# Interface changes in a nanobody designed against a diphosphokinase

The target was 2-amino-4-hydroxy-6-hydroxymethyldihydropteridine diphosphokinase from Moraxellaceae.

Target sequence: MSAIVTVFALAISSNQNREHWTRYAVQQLETLGKCQFSKTYQIPCRQGKGADYYNLAVLLQTHLSFEQLDAFLKQLEKQAGRIRPSHHIPLDMDIVAHGESLNLLQPVASRLPLPFDAVKPLSELWPECPSADVTMPYQIINQ

Starting nanobody, numbered sequentially rather than by an antibody scheme: EVQLVESGGGVVQPGGSLRLSCVASRISVSVSVMAWYRQTPGNQRDWLATIFTDDGLKYADSVKGRFTVSRDNAKNTVYLQMNSLRPEDTALYYCRDLLGNYWGQGTLVTVSS

All structures and effects described here were computed, and none was confirmed by experiment.

## The CDR loops and the target surface from L32 to Q75

The first step made two changes in the binder's CDR3, L99->H and N101->Q. L99 had rested against target Q68 and F72, with a hydrogen bond from its backbone to target Q75, which N101 also touched. The variant was expected to bind far less avidly than the starting design, which remained the incumbent. No reliable bound arrangement emerged. Losing leucine's nonpolar contact with F72 was a plausible cause, although this step did not separate the changes.

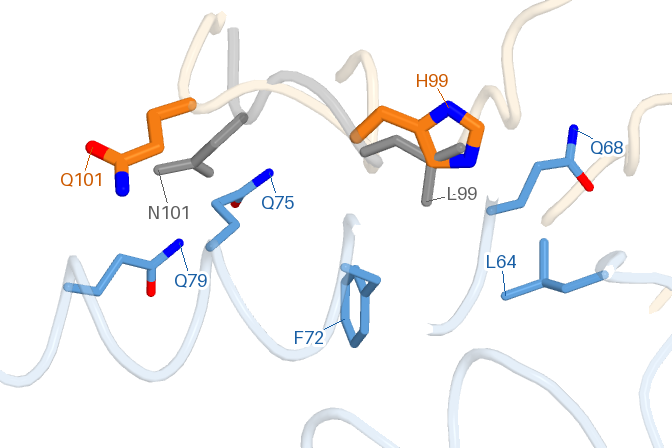
L99->H and N101->Q laid onto the earlier pose near target Q68, F72 and Q75, with old side chains in gray, new ones in orange and target residues in blue. Dashes in these pictures mark polar contacts in a single prediction; only those that persist from model to model count as bonds in the text.

In CDR2, F52->W replaced a ring that lay against target L32, H63 and L64. This binder was predicted to underperform the incumbent by a wide margin. Its placement on the target became uncertain. Tryptophan kept the aromatic character, so its larger ring system probably did not fit the patch that accommodated phenylalanine.

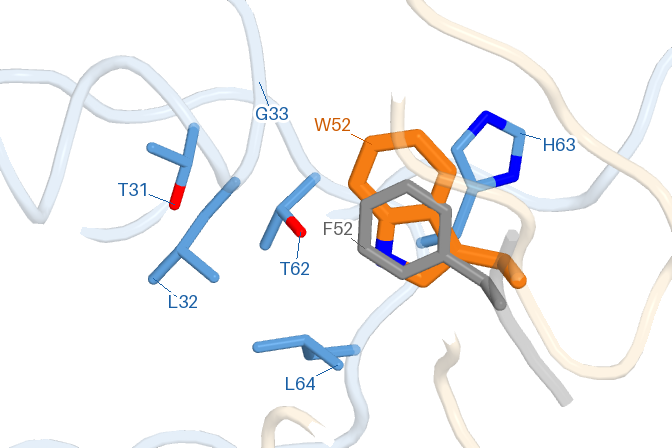
F52->W beside target L32, H63 and L64.

The next step paired V31->F in CDR1 with L98->R in CDR3. Binder V31 had no consistent partner, while L98 grazed target T31, L32, F72 and Q75. Relative to the incumbent, the pair seemed in the prediction to strongly disfavor complex formation. No dependable complex was obtained. A charge beside target L32 and F72 may have been costly, though the added bulk at binder position 31 could also have contributed.

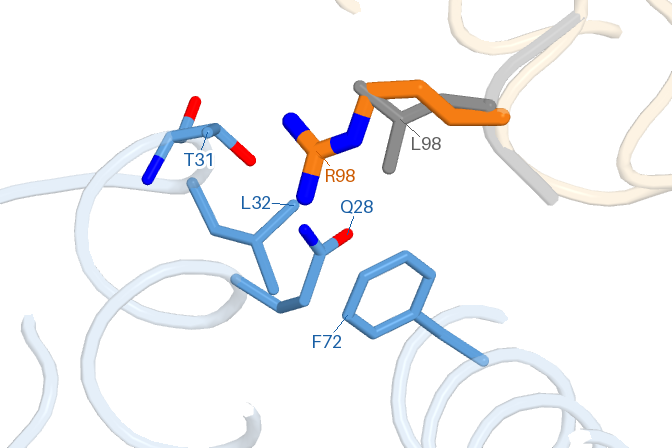
L98->R laid onto the earlier pose, with target Q28, T31, L32 and F72.

## CDR2 beside target H63 and Q68

G56->L added a side chain where the binder's glycine had only brushed target A3 and H63. With this change, recognition of the target was predicted to deteriorate sharply. The binder could not be positioned with confidence, which suggested that the space beside H63 was too tight for leucine.

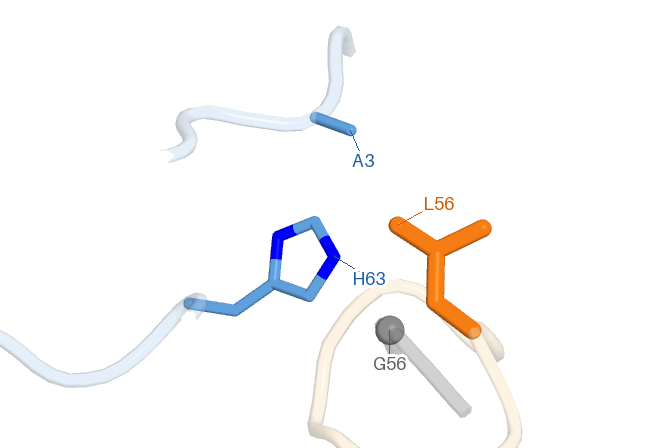
G56->L beside target A3 and H63.

T53->D replaced a binder threonine in marginal contact with target Q68. The modelled complex held together about as tightly as that of the incumbent, which was retained. Aspartate formed a hydrogen bond to Q68, but the cost of stripping water from a charged group may have cancelled the benefit.

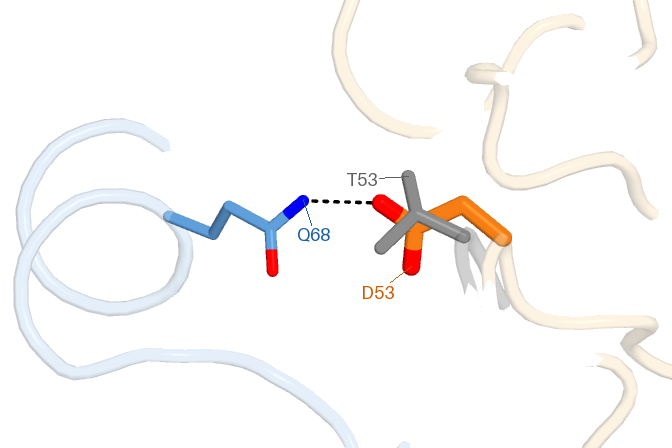
T53->D beside target Q68.

## CDR3 against the target helices

R96->K and L99->D were introduced together. Binder R96 had hydrogen-bonded to target Q28, and L99 had contacted target Q68, F72 and Q75. Once both changes were in the sequence, predicted affinity was far lower. The variant had no well-defined binding mode. The shorter lysine may have failed to reach Q28, and aspartate was a poor chemical match for the F72 ring, but their effects could not be told apart.

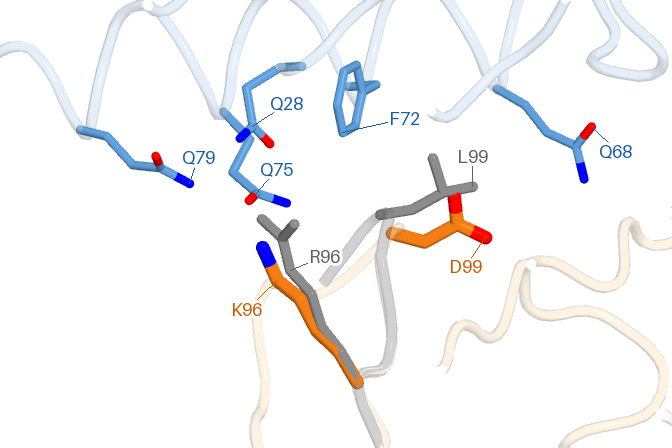
L99->D and R96->K laid onto the earlier pose, with target Q28, Q68, F72 and Q75.

L99->H was then made alone, again replacing the leucine that sat against target Q68 and F72. This binder was expected to bind much less avidly than the incumbent. It could not be placed reliably, so the histidine was sufficient for a loss like that in the first step. A polar, rigid ring apparently could not stand in for the aliphatic side chain.

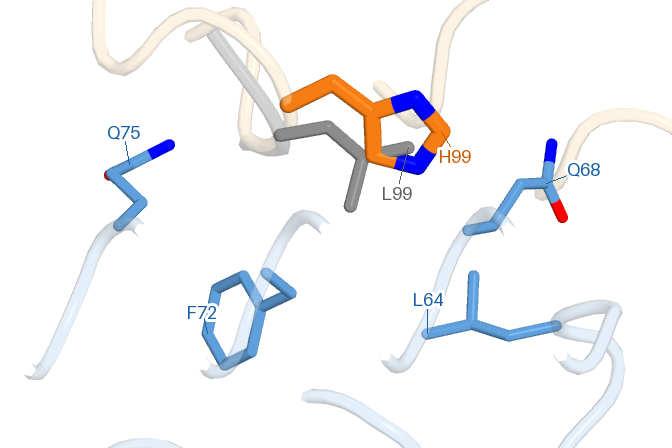
L99->H laid onto the earlier pose, with target L64, Q68, F72 and Q75.

Further along the loop, G100->N was combined with N101->T. Binder G100 had skimmed target Q75, and N101 had leaned on it. The variant was predicted to underperform the incumbent. N100 found no stable partner, and T101 only grazed target Q75 and Q79. The looser contact with Q75 may have explained the decline, as may the loss of glycine's flexibility.

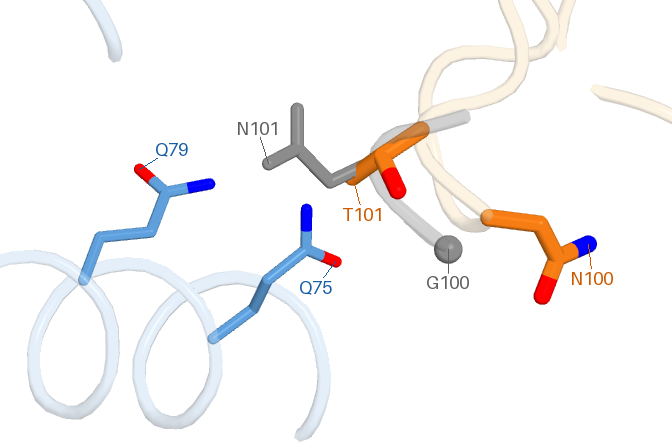
G100->N and N101->T near target Q75 and Q79.

## The CDR2 turn

The following step combined T53->S with G56->A. Binder T53 had been just within reach of target Q68, and G56 of target A3 and H63. Relative to the incumbent, the pair was predicted to favor complex formation, and this variant became the incumbent for the steps that followed. S53 hydrogen-bonded to Q68, while A56 settled against H63. Small side chains seemed able to make these contacts without crowding the turn, although neither change was tested alone.

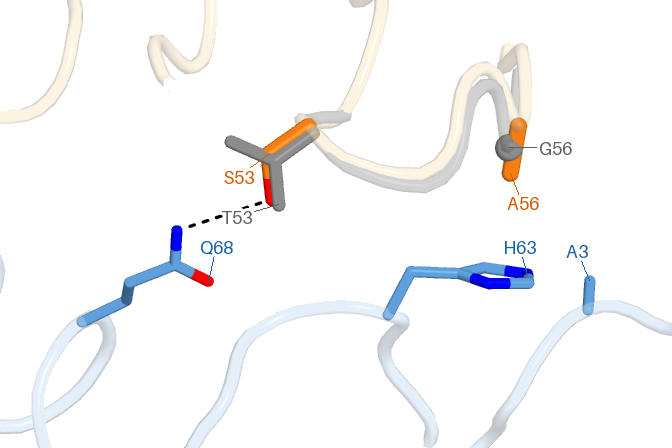
T53->S and G56->A with target A3, H63 and Q68.

A56->P replaced the new alanine that rested on target H63. With proline in place, predicted recognition of the target deteriorated severely. P56 made no lasting contact, binder D54 lost its hydrogen bond and packing with H63, and binder F52 came away from target L32. Binder K58 gained a hydrogen bond to the backbone of target G33. Proline's restricted backbone probably distorted the turn and displaced its neighbors.

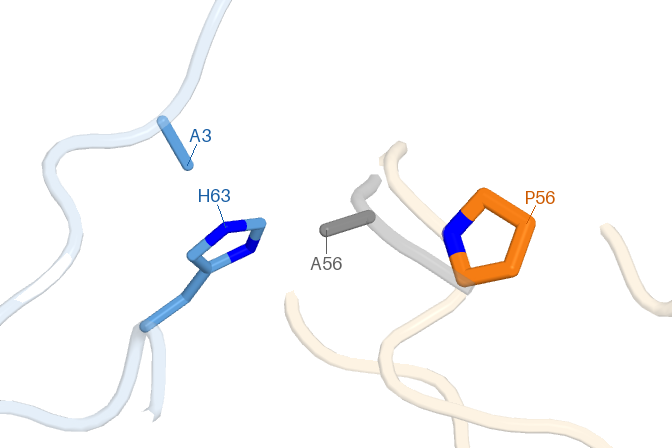
A56->P beside target A3 and H63.

## Contacts around target Q28, T31 and L32

T50->Y in CDR2 was paired with L99->G in CDR3. Binder T50 had hydrogen-bonded to the backbone of target T31, while L99 had engaged target Q68, F72 and Q75. The complex was computed to be far less tight than the incumbent's. Y50 hydrogen-bonded to T31 and lay against T31 and L32, but G99 scarcely reached target A71. The binder shifted, breaking the contacts of its F52 with target L32 and its R96 with target Q28. Either the added ring or the missing leucine could have driven that movement.

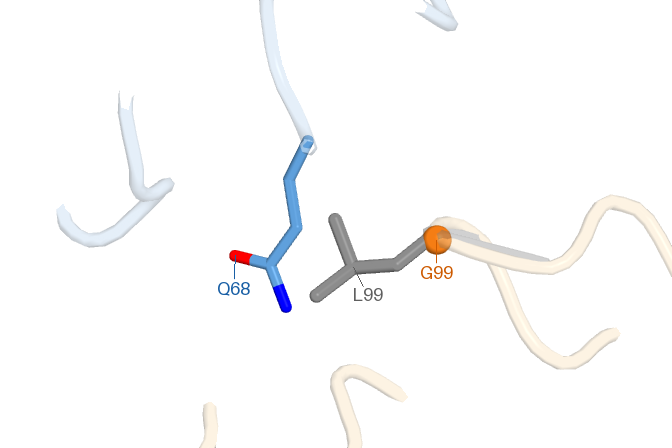
L99->G near target Q68, with the old binder laid onto the new pose.

F52->E and R96->M altered the binder ring that covered target L32, H63 and L64 and the arginine bonded to target Q28. Once they were in the sequence, computed affinity was much lower. No trustworthy arrangement of the two chains was found. Glutamate would have brought a charge to a largely nonpolar patch, and methionine lacked arginine's hydrogen-bond donors, so either could have been responsible.

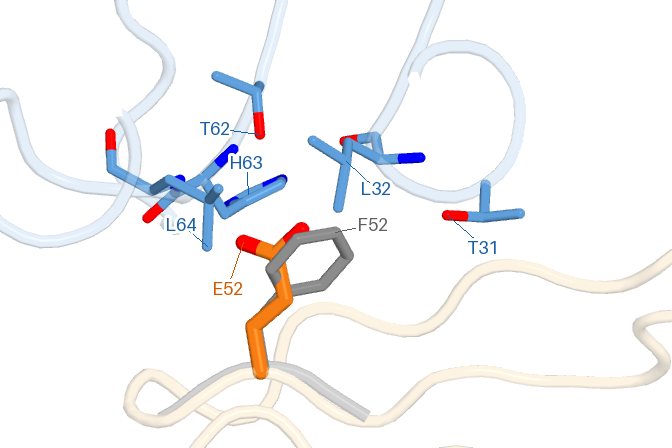
F52->E laid onto the earlier pose, with target L32, H63 and L64.

## The target loops at A3 and H63

V31->P was made together with A56->V. In the incumbent, binder V31 lightly touched target Q68, and A56 sat against target H63. The variant was expected to bind far less avidly. P31 had no persistent contact, while V56 still met H63, so the contacts did not explain the size of the loss. Strain from the proline or the branched valine was possible.

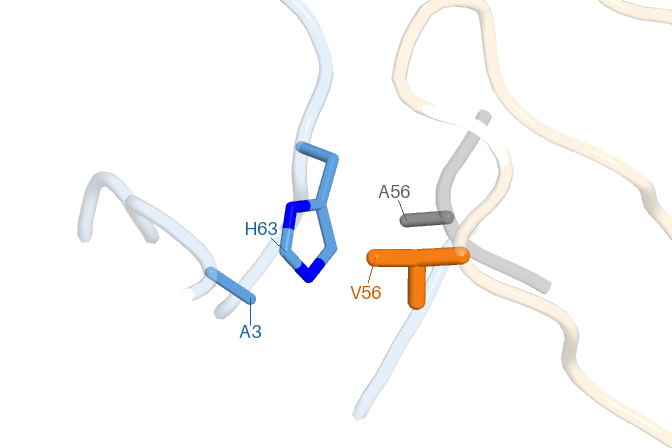
A56->V beside target A3 and H63.

D54->Y replaced a binder aspartate that both lay against target H63 and hydrogen-bonded to it. In the prediction, this binder underperformed the incumbent. Despite its size, tyrosine kept no regular contact with the target. The short carboxylate was probably better suited, in reach and polarity, to the histidine ring.

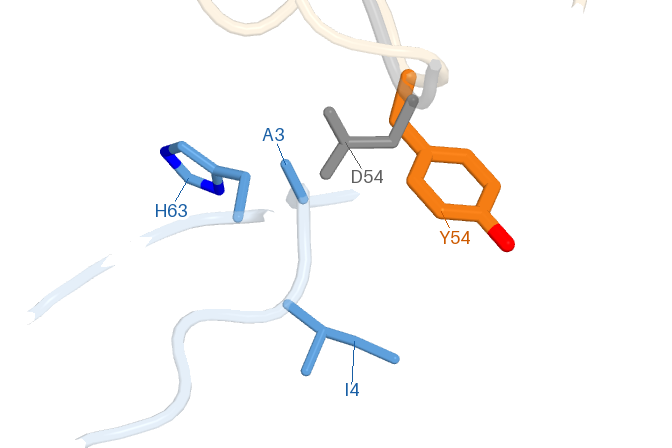
D54->Y near target A3, I4 and H63.

## CDR3 near target F72 and Q75

L98->G removed a binder side chain that, in the incumbent, rested on target F72. The change was predicted to strongly disfavor complex formation. G98 retained only a glancing contact with F72, although binder K58 gained contact with target T31. The loss of nonpolar surface, perhaps along with a more mobile loop, was the likely cause.

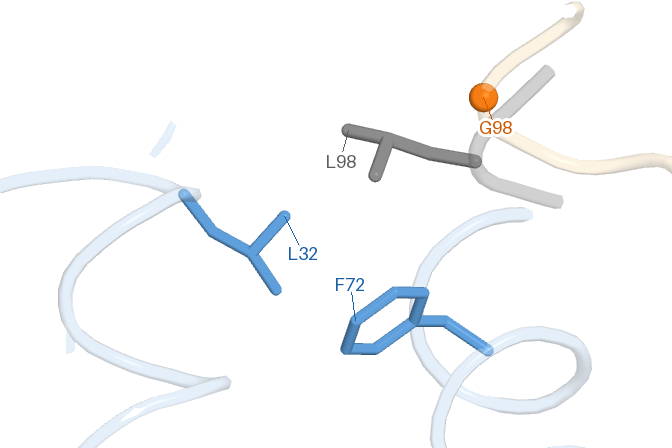
L98->G beside target L32 and F72.

G100->A added a methyl group to a binder residue at the edge of target Q75. With this change, recognition of the target was expected to continue essentially unaltered, and the incumbent was kept. A100 touched Q75 as faintly as glycine had, suggesting that the methyl neither filled useful space nor obstructed anything.

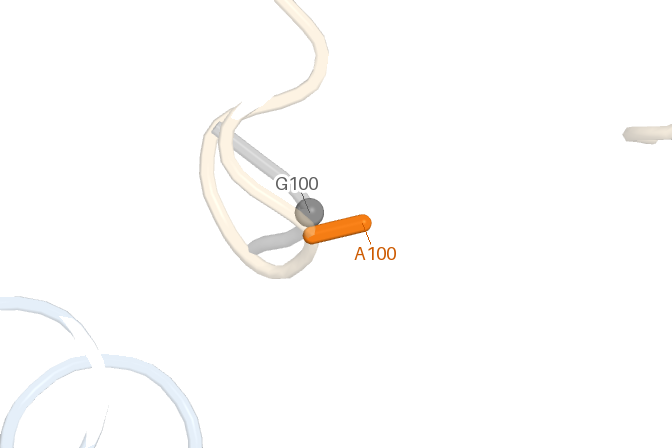
G100->A, with no target residue close enough to be drawn.

## CDR2 between target H63 and G33

F52->L was combined with D54->S. Binder F52 had spanned target L32, H63 and L64, and D54 had touched and hydrogen-bonded to H63. The modelled complex was much less tight than the incumbent's. L52 reached H63 and L64 but not L32, and S54 touched H63 without the hydrogen bond. Binder V33 also lost target L64, while binder K58 gained a hydrogen bond to the backbone of target G33. Both replacements may have been too small, but their shares of the loss were unresolved.

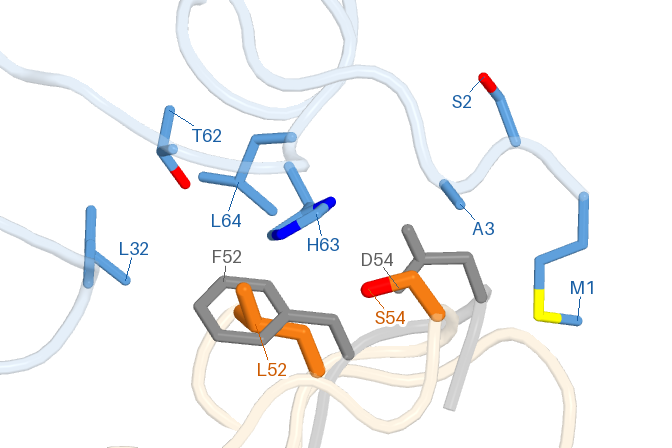
F52->L and D54->S near target A3, L32, H63 and L64.

K58->H replaced a binder lysine that hydrogen-bonded to the backbone of target E30 and lay against target G33. Once histidine was in the sequence, predicted affinity was higher, and the variant became the incumbent. H58 hydrogen-bonded to the backbones of E30 and G33 and pressed against T31 and G33. Elsewhere, binder L98 gained contact with target L32, and binder L99 with target L64. The compact ring probably suited this exposed backbone by offering polar atoms and a flat surface together, and it may have helped CDR3 sit closer.

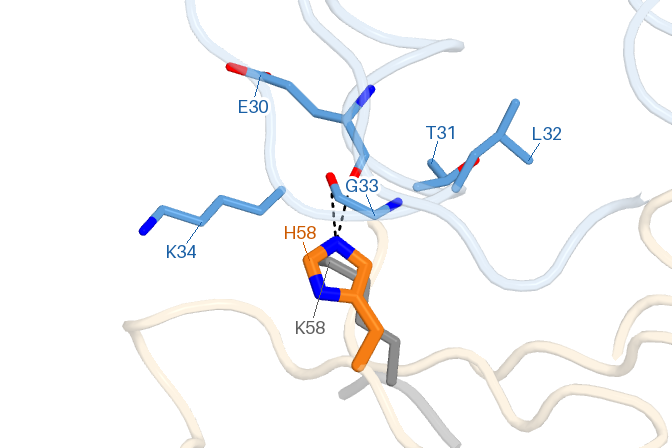
K58->H beside target E30, T31 and G33.

## The interface as a whole

The best design overall carried T53->S, G56->A and K58->H. It was predicted to bind far better than the starting nanobody, with a confidently modelled interface.

Final sequence: EVQLVESGGGVVQPGGSLRLSCVASRISVSVSVMAWYRQTPGNQRDWLATIFSDDALHYADSVKGRFTVSRDNAKNTVYLQMNSLRPEDTALYYCRDLLGNYWGQGTLVTVSS

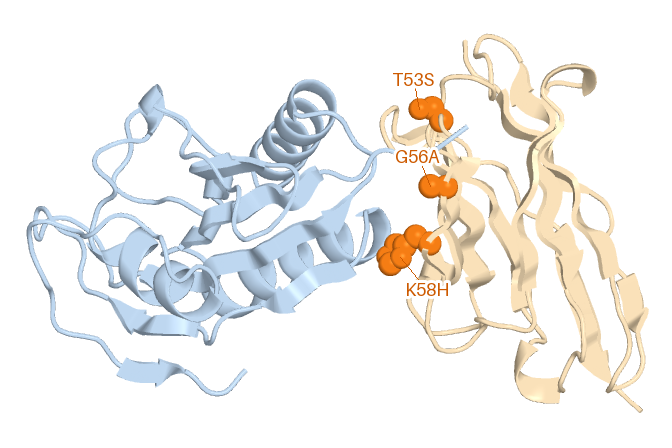
The final complex, with the target in pale blue, the binder in pale orange and the side chains that differ from the start as orange spheres.

The predictions favored a binder that covered target L32, L64 and F72 with closely fitting nonpolar side chains. Phenylalanine at binder position 52 and leucines at 98 and 99 carried this part of the interface, and a single change at each was enough for a large predicted loss.

Around that center, the predictions favored compact polar residues in the binder: aspartate at 54 for target H63, and histidine at 58 for the backbone of target E30 and G33. Serine at 53 and alanine at 56 were favored as a pair. Binder W47 and T50 held target T31, through packing and a hydrogen bond to its backbone respectively, though neither was tested alone. Binder R96 was also retained, having been replaced only alongside other changes.

The changes to avoid, by these predictions, were tryptophan at 52, tyrosine at 54, leucine or proline at 56, glycine at 98 and histidine at 99. Charged residues at 52, 98 or 99 also appeared unfavorable, although that evidence came only from paired changes.